Q: The target is an anti-anti-sigma regulatory factor from Desulfobacteraceae: MVSKNQDKDGNLVMKIEGSLSAYDVGELKNRLLTGLTNYQGIVFDINGVTDCDTLGVQLLLSAKKTADKLNKTFHITGYSQSIQDAVTGVGLKAEDFLCFSKEA

The starting binder is an antibody Fv: VH: EVQLVQSGAEVKKPGSSVKVSCKASGGNFRTQALSWVRQAPGQGLEWMGGIISLLGHTNYAQKFQGRVTITADESTSTAYMELSSLRSEDTAVYYCARSGGTILNFDSWGQGTLVTVSS VL: NFMLTQPHSVSESPGKTVTISCTRSSGSIGSTFVYWYQQRPGSAPTTVIYRDDKRPSGVPDRFSGSIDSSSNSASLTISGLKTEDEADYYCQSVDSDVDSAVFGGGTKLTVL

In silico complex, binder last:
């Protein structure tokens, strides 16, 4: 389930529970587009993500690239072993891919 | 500095459509948000919807869903708002408004376009 | 879905201070930013406060914005009132459940 809040910098905070995989990425893509259109950026909370595959990683990379083109924030906060394993499984370093939240 | 110049006033009959233009200068048209806000005579401001051209993604207020279409032409740096099935209560000044980042707040406003719907 | 309620009108004498309230009907006023717009008769709105309490360049420091969580409201305060401050004032926030801009009903400020 995705919950929506806006933080002090005007970002949409998206909390994801469960799977970030091929089954769910279509709906999540639409929510990310809406977030990047309507807000200053996105803070993506991954603490609740229990499953992630290559399409999930591709979605996050695409969201980051799109945010960069718009000069908008895309930060990942929290921790998910599933995401870390999927990121390293495609040959990326997790620390290079996952940015810490600017919300302290 | 961003400037927003809108098309001139229009008089329309009920049941017809109107298309208002908003030409932007300054800033980055592709990446900056542009919204439409209207104001009926003697009334307050009402957000209608907006677009970021790079994304091609539009978001509309629920009240106008199905009657409003917002588009952008990057080659002319011009956004358009088309409102169909006009009624007398659609008589209003229509503003375009821009911000550096979102369609839900507004840094700069066009001069407004009066649309009068009368039988 | 929430509403932002403003007083319909306020009036005050030149040199005095006025406060215009903006009360959110449901959910926390602090969950999203509040913006304030000034609209003089016959003109487009202009921003006087953004992101709760910040002034754009060119807006006098006698304009200030604040948030009061206990009354679930935002306020625009104008001190040292001048006749040119006579205008309509709108607060605006974001409803993140429906991804929409929400305006208050507006307040007509009369400077007498």
């Amino acid at each position: 389930m995705v919950s929506k809040n806006q933080d002090k910098d005007g970002n949409l905070v998206m909390k994801i529970e469960g799977s970030l995989s091929a089954y769910d990425v279509g709906e999540l893509k639409n929510r990310l587009l809406t977030g990047l259109t309507n807000y200053q950026g996105i803070v993506f909370d991954i603490n609740g993500v229990t499953d992630c595959d290559t399409l999930g990683v591709q979605l996050l990379l695409s969201a980051k690239k799109t945010a960069d083109k718009l000069n908008k924030t895309f930060h990942i906060t929290g921790y998910s072993q599933s995401i870390q394993d999927a990121v390293t499984g495609v040959g990326l370093k997790a620390e290079d891919f996952l940015c810490f939240s600017k919300e302290a | 500095e961003v400037q927003l110049v809108q098309s001139g006033a229009e008089v329309k009959k009920p049941g017809s459509s109107v298309k208002v233009s908003c030409k932007a200068s300054g800033g980055n048209f592709r990446t900056q948000a542009l919204s439409w806000v209207r104001q009926a005579p003697g009334q307050g401001l009402e957000w209608m919807g907006g677009i970021i051209s790079l994304l091609g993604h539009t978001n509309y207020a629920q009240k106008f869903q199905g009657r409003v279409t917002i588009t952008a032409d990057e080659s002319t740096s011009t956004a358009y708002m088309e409102l169909s099935s006009l009624r007398s209560e659609d008589t209003a000044v229509y503003y375009c408004a821009r911000s550096g980042g979102t369609i839900l707040n507004f840094d700069s406003w066009g001069q407004g376009t009066l649309v009068t719907v009368s039988s | 879905n929430f509403m932002l309620t403003q007083p319909h009108s306020v009036s005050e004498s030149p040199g005095k201070t006025v406060t215009i309230s903006c009360t959110r009907s449901s959910g926390s006023i602090g969950s999203t930013f509040v913006y304030w717009y000034q609209q003089r008769p016959g003109s487009a709105p202009t921003t006087v406060i953004y992101r709760d309490d910040k002034r754009p360049s060119g807006v006098p420091d006698r304009f200030s914005g604040s948030i009061d969580s206990s009354s679930n409201s935002a306020s625009l305060t104008i001190s040292g009132l001048k006749t040119e401050d006579e205008a309509d004032y709108y607060c605006q926030s974001v409803d993140s459940d429906v991804d929409s801009a929400v305006f208050g009903g507006g307040t007509k400020l009369t400077v007498l």

Where do they meet?

A: The site spans helical residues around T37 and L70, a strand including K4 to D7, and loop residues such as K8, Y39 and Q40. The heavy chain (HC) mainly covers the helices, and the light chain (LC) the strand. Binder residues always carry HC or LC, and target residues have no prefix. Numbering is sequential along each chain. Every structure and outcome here is computed rather than measured.

Q: What happens with HC H57->Y + HC T102->H + LC T32->L?

A: Originally, HC H57 lies against L33, T34 and T37 and hydrogen-bonds to T34. HC T102 contacts N38, Y39 and Q40, and LC T32 touches Q6. The mutant is a predicted loss, so the starting design stays. It cannot be placed reliably on the target, and no single swap can be blamed.

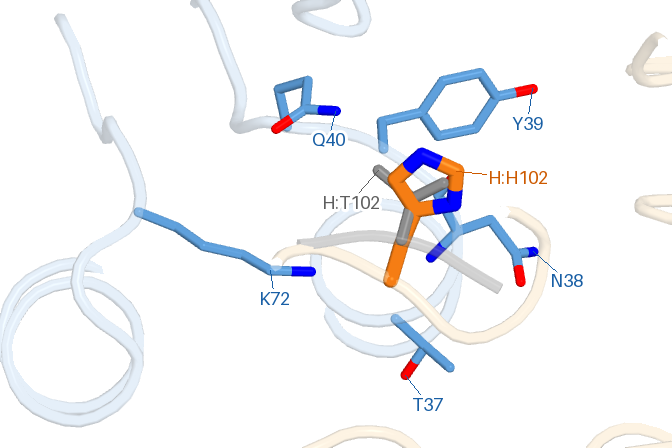
HC T102->H near N38, Y39 and Q40, with the old side chain gray, the new one orange and target residues blue. Only one of the repeated predictions is pictured each time, with dashes for its possible hydrogen bonds; the description keeps to bonds found in a majority of the models.

Q: What about LC S31->R?

A: The serine, in CDR-L1, only grazes Q6. Computed binding is about level, and the swap is not kept. The arginine's backbone hydrogen-bonds to that of Q6, and LC F33 also engages Q6, but LC S96 leaves Y39. These changes may offset each other.

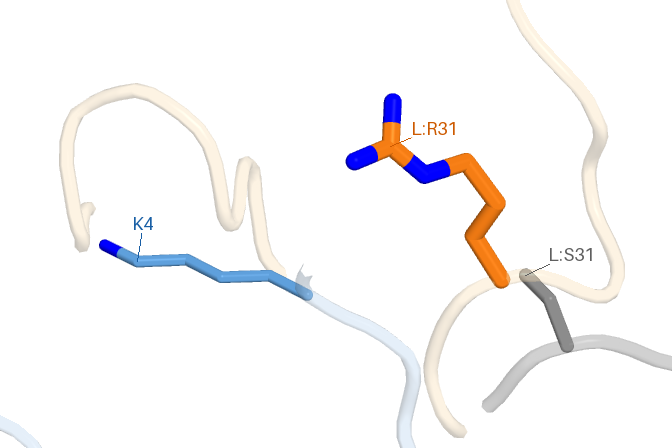
LC S31->R, shown with target K4.

Q: And LC F33->V?

A: The phenylalanine rests on K8, D9 and G10. Computed binding goes up, making this the best design so far. Valine packs against Q6 and K8, and its backbone bonds to Q6. LC S31 also pairs with the Q6 backbone, and LC D52 forms a salt bridge with K8. The smaller side chain probably lets CDR-L1 settle along the strand.

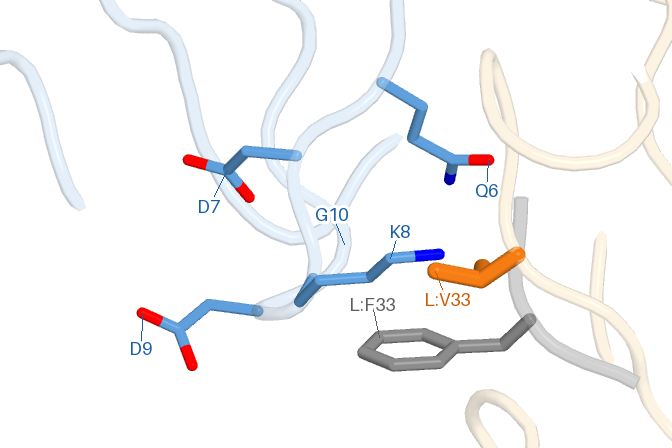
LC F33->V beside target Q6 through G10.

Q: How does HC H57->M + HC I103->V + LC S96->V compare with that?

A: HC H57 sits on L33, T34 and T37, HC I103 contacts T37 and N38, and LC S96 skims K4, N5, L12 and Y39. This mutant is superior by the score, and all three swaps carry forward. HC M57 keeps L33 and T37 but gives up the T34 hydrogen bond. HC V103 pairs with the T37 backbone. LC V96 packs against K4, N5 and Y39, with a backbone bond to K4. Fuller nonpolar packing there may help, though the swaps' contributions cannot be separated.

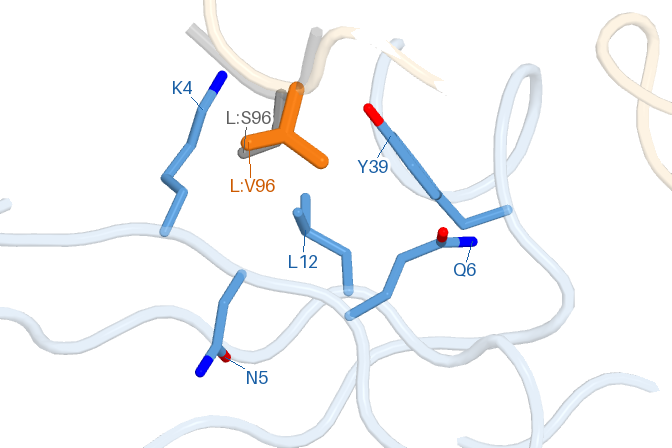
LC S96->V among target K4, N5, L12 and Y39.

Q: What does HC T31->L do?

A: The threonine, in CDR-H1, leans on L70. The swap is predicted to be tolerated, with no clear benefit, and is left out. Leucine meets the same residue, so its extra bulk seems to add little.

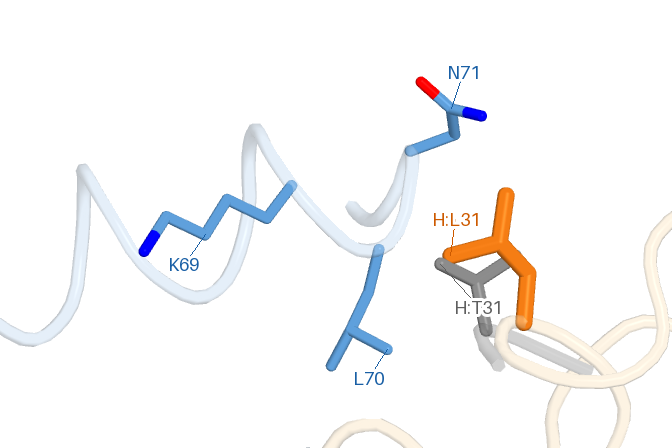
HC T31->L near target K69, L70 and N71.

Q: What comes of LC V33->A?

A: The valine touches K8 and bonds through its backbone to Q6. Computed binding goes down, so valine stays. Alanine preserves the Q6 bond but loses the K8 packing, and LC R51 loses a hydrogen bond to the K8 backbone. Together with the phenylalanine result, this suggests that a medium-sized side chain fits best.

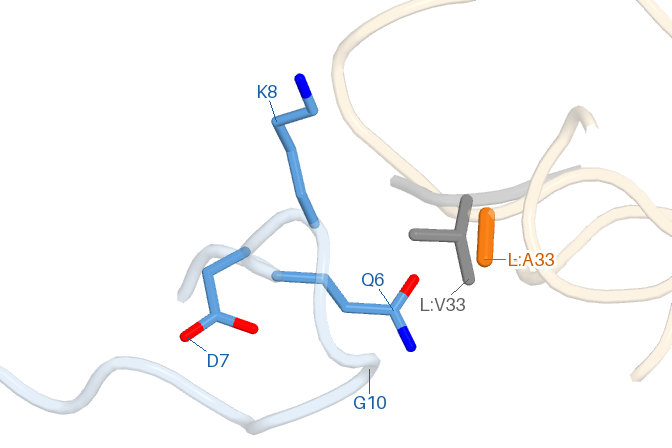
LC V33->A beside target Q6, K8 and G10.

Q: How about HC V103->Y?

A: This CDR-H3 valine lies against T37 and N38 and shares a backbone hydrogen bond with T37. Tyrosine is inferior by the score and is dropped. It touches both residues, but the backbone bond disappears, as does the salt bridge from LC D99 to K4. The ring may be too bulky for the loop to sit as before.

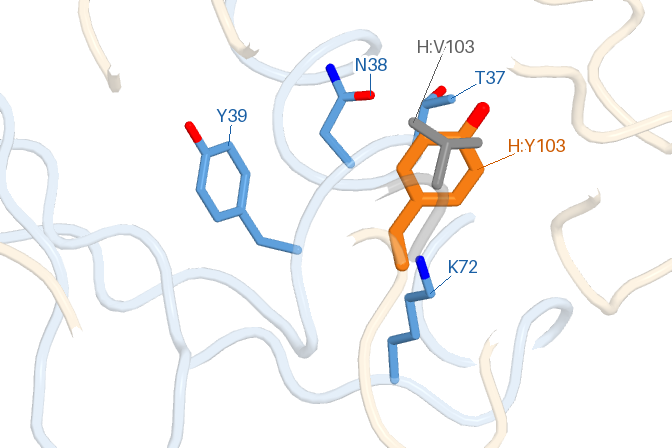
HC V103->Y near target T37, N38 and Y39.

Q: And its neighbor, HC T102->G?

A: The threonine contacts Y39 and hydrogen-bonds to the N38 backbone. Glycine gives a predicted gain and joins the best design so far. It hardly touches the target itself, but HC G101 trades a bond to K72 for a backbone-to-backbone bond with Q40. Glycine's small size and flexibility plausibly allow this pairing, which seems to outweigh the lost contacts.

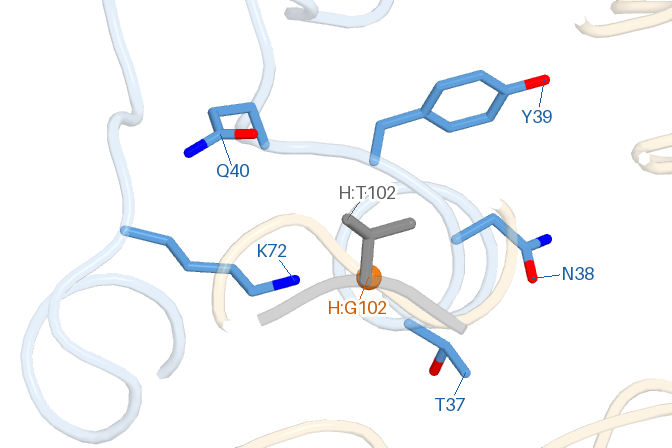
HC T102->G beside target N38, Y39, Q40 and K72.

Q: What follows from HC G102->S?

A: The glycine only brushes T37, N38, Y39 and K72. Serine is predicted to be damaging, so glycine remains. Serine restores the threonine's contacts with N38 and Y39, while HC G101 switches from Q40 back to K72. Even a small side chain appears to disfavor the Q40 pairing.

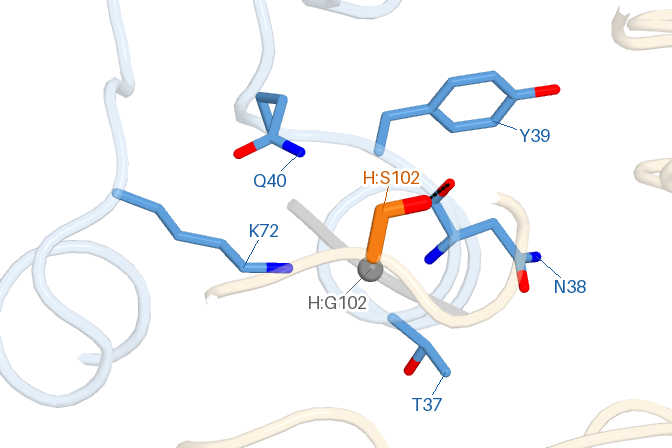
HC G102->S with target N38, Y39, Q40 and K72.

Q: What about HC L54->E?

A: The leucine, in CDR-H2, rests against K69 and L70. Computed binding is essentially unchanged, and leucine is retained. Glutamate keeps both contacts and adds a salt bridge to K69. The cost of drawing those charges out of water may cancel their attraction.

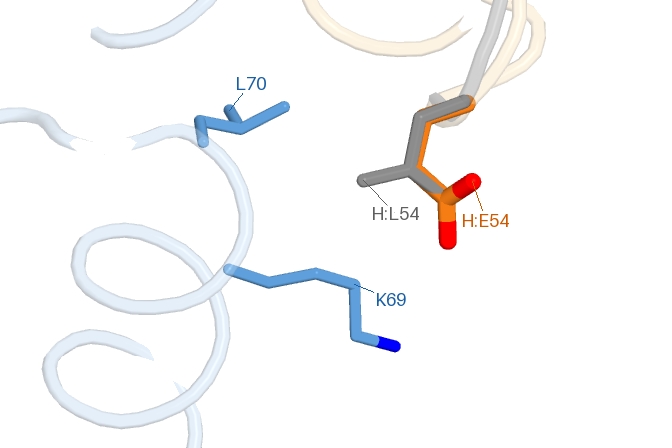
HC L54->E beside target K69 and L70.

Q: How does HC G102->P fare?

A: Again, the glycine has only glancing contact with T37 through Y39 and K72. The result is a predicted loss, and proline is set aside. It just reaches Q40, the bond from HC G101 to Q40 is gone, and HC L55 comes off L36. Proline's ring restricts the backbone, probably excluding the shape that glycine allows.

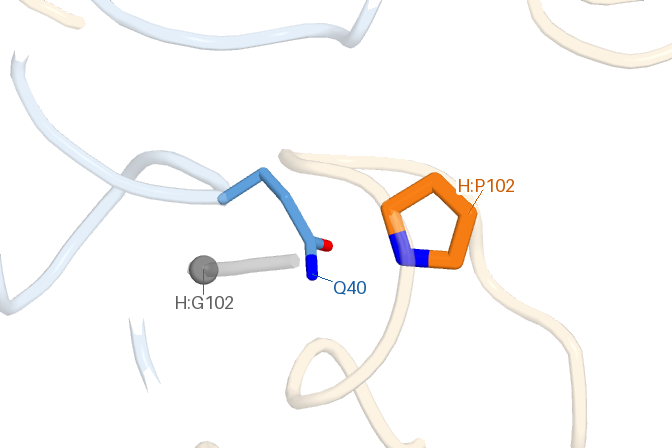
HC G102->P near target Q40, with the old binder laid onto the new pose.

Q: And HC G102->R?

A: It replaces the same lightly touching glycine. Computed binding goes down sharply, so glycine stays. Arginine packs against Y39 and Q40 and hydrogen-bonds to Q40, yet HC G101 loses its backbone pairing there. HC L55 also leaves L36, and LC D99 stops packing against N38. Making room for the long side chain seems to cost more than its contacts return.

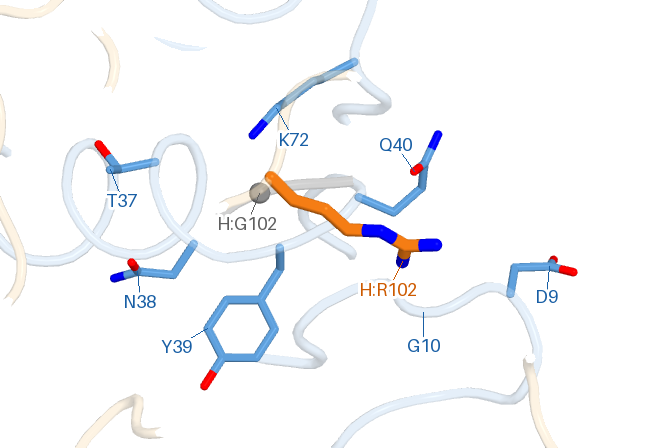
HC G102->R among target N38, Y39, Q40 and K72.

Q: What happens with LC S31->K + LC V33->F + LC V96->P?

A: LC S31 and LC V33 make backbone bonds to Q6, and the latter touches K8 and G10. LC V96 bonds to K4 and contacts K4, N5 and Y39. The mutant is far inferior by the score and is discarded. Those backbone bonds vanish, along with the one from HC G101 to Q40. LC F33 lies over K8, D9 and G10, while LC K31 and LC P96 scarcely reach the target. Proline has no backbone NH to donate, and phenylalanine may displace CDR-L1, but each swap's share is unknown.

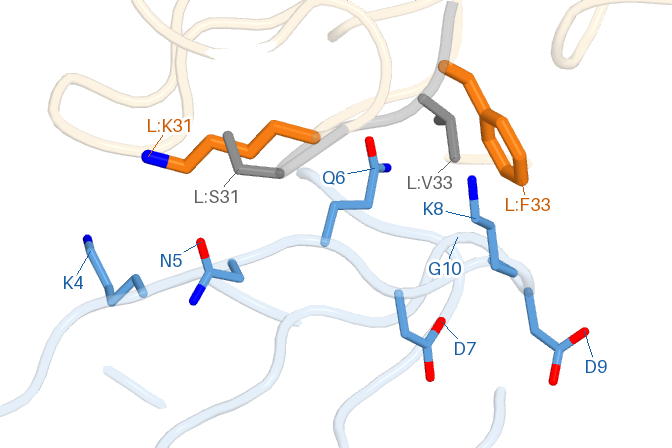
LC V33->F + LC S31->K along target K4 through G10.

Q: What about HC M57->V + LC T32->G + LC V33->L?

A: HC M57 contacts target L33 and T37, LC T32 grazes Q6, and LC V33 engages Q6, K8 and G10. The score is about even, and none is adopted. HC V57 makes only faint contact, as does LC G32. LC L33 keeps the backbone bond to Q6 and packs against Q6 and K8. Leucine thus looks compatible with the strand, although opposing effects could be hidden in the combination.

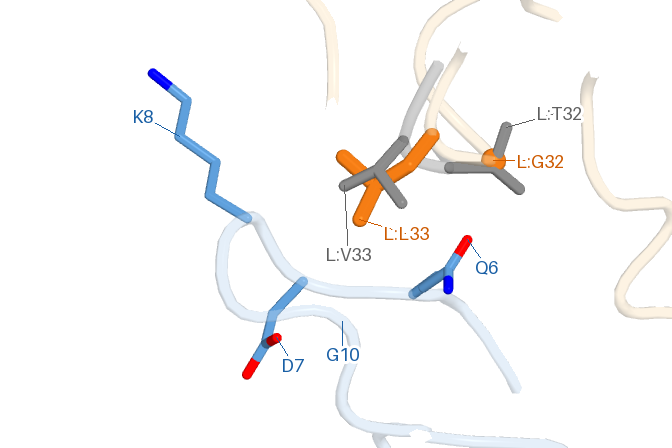
LC V33->L + LC T32->G beside target Q6, K8 and G10.

Q: What does LC S31->Y do?

A: The serine pairs its backbone with that of Q6. Tyrosine is predicted to be tolerated but brings no gain, so serine stays. The pairing survives and tyrosine reaches N5, while LC V96 loses contact with Y39. The backbone may matter more here than the side chain.

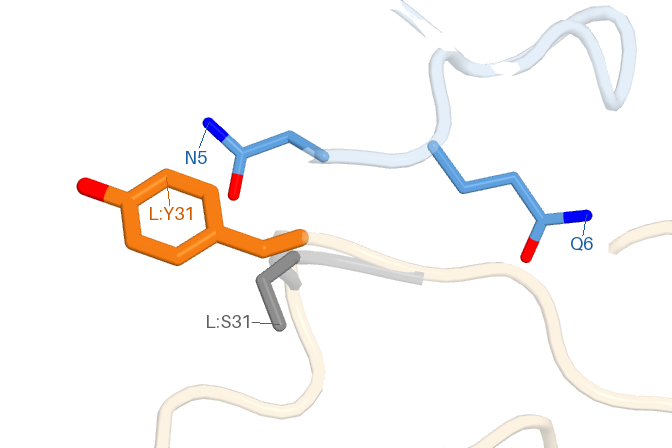
LC S31->Y near target N5 and Q6.

Q: And LC V96->L?

A: This CDR-L3 valine sits against K4, N5 and Y39, with a backbone bond to K4. Computed binding holds steady, and valine is kept. Leucine makes the same contacts, suggesting that either branched nonpolar side chain serves.

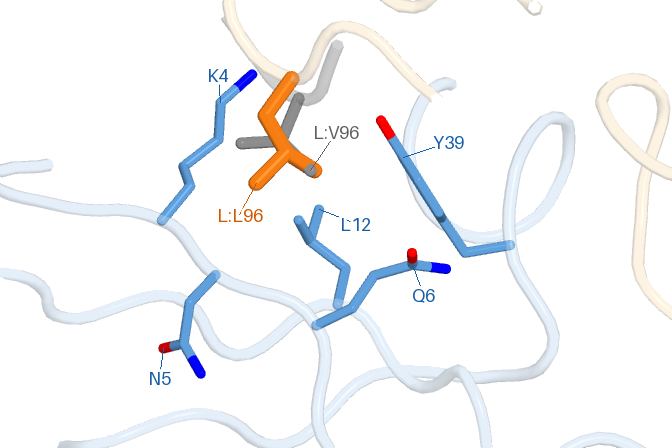
LC V96->L among target K4, N5, L12 and Y39.

Q: Which design is best overall?

A: The one carrying HC H57->M + HC T102->G + HC I103->V + LC F33->V + LC S96->V. It is a large predicted gain over the start, with a confidently modelled interface.

Its sequence is: VH: EVQLVQSGAEVKKPGSSVKVSCKASGGNFRTQALSWVRQAPGQGLEWMGGIISLLGMTNYAQKFQGRVTITADESTSTAYMELSSLRSEDTAVYYCARSGGGVLNFDSWGQGTLVTVSS VL: NFMLTQPHSVSESPGKTVTISCTRSSGSIGSTVVYWYQQRPGSAPTTVIYRDDKRPSGVPDRFSGSIDSSSNSASLTISGLKTEDEADYYCQSVDVDVDSAVFGGGTKLTVL

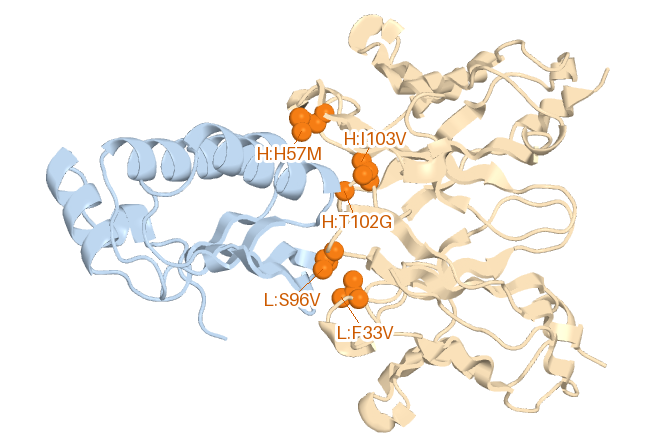
The whole final complex, with the target pale blue, the binder pale orange and side chains that differ from the start as orange spheres.

Q: What does this target want from a binder?

A: The predictions favor backbone hydrogen bonds, with side chains compact enough to permit them. Along the strand, LC S31 and LC V33 bond to Q6, and LC V96 to K4. Valine suits LC positions 33 and 96. Leucine also serves at the latter, and possibly the former. In CDR-H3, glycine at HC position 102 appears to let HC G101 pair with Q40, while HC V103 pairs with T37.

Around these, nonpolar HC I52, HC L54, HC L55 and HC M57 cover the helical patch of L33, L36, T37 and L70. HC L104 and LC V94 meet Y39, HC N59 hydrogen-bonds to N38, and acidic LC D99 pairs with K4.

The predictions argue against replacing HC G102, against tyrosine at HC position 103, and against phenylalanine or alanine at LC position 33. An added salt bridge to K69 brings no clear predicted benefit, and new side-chain contacts tend to be a poor trade when they cost a backbone pairing.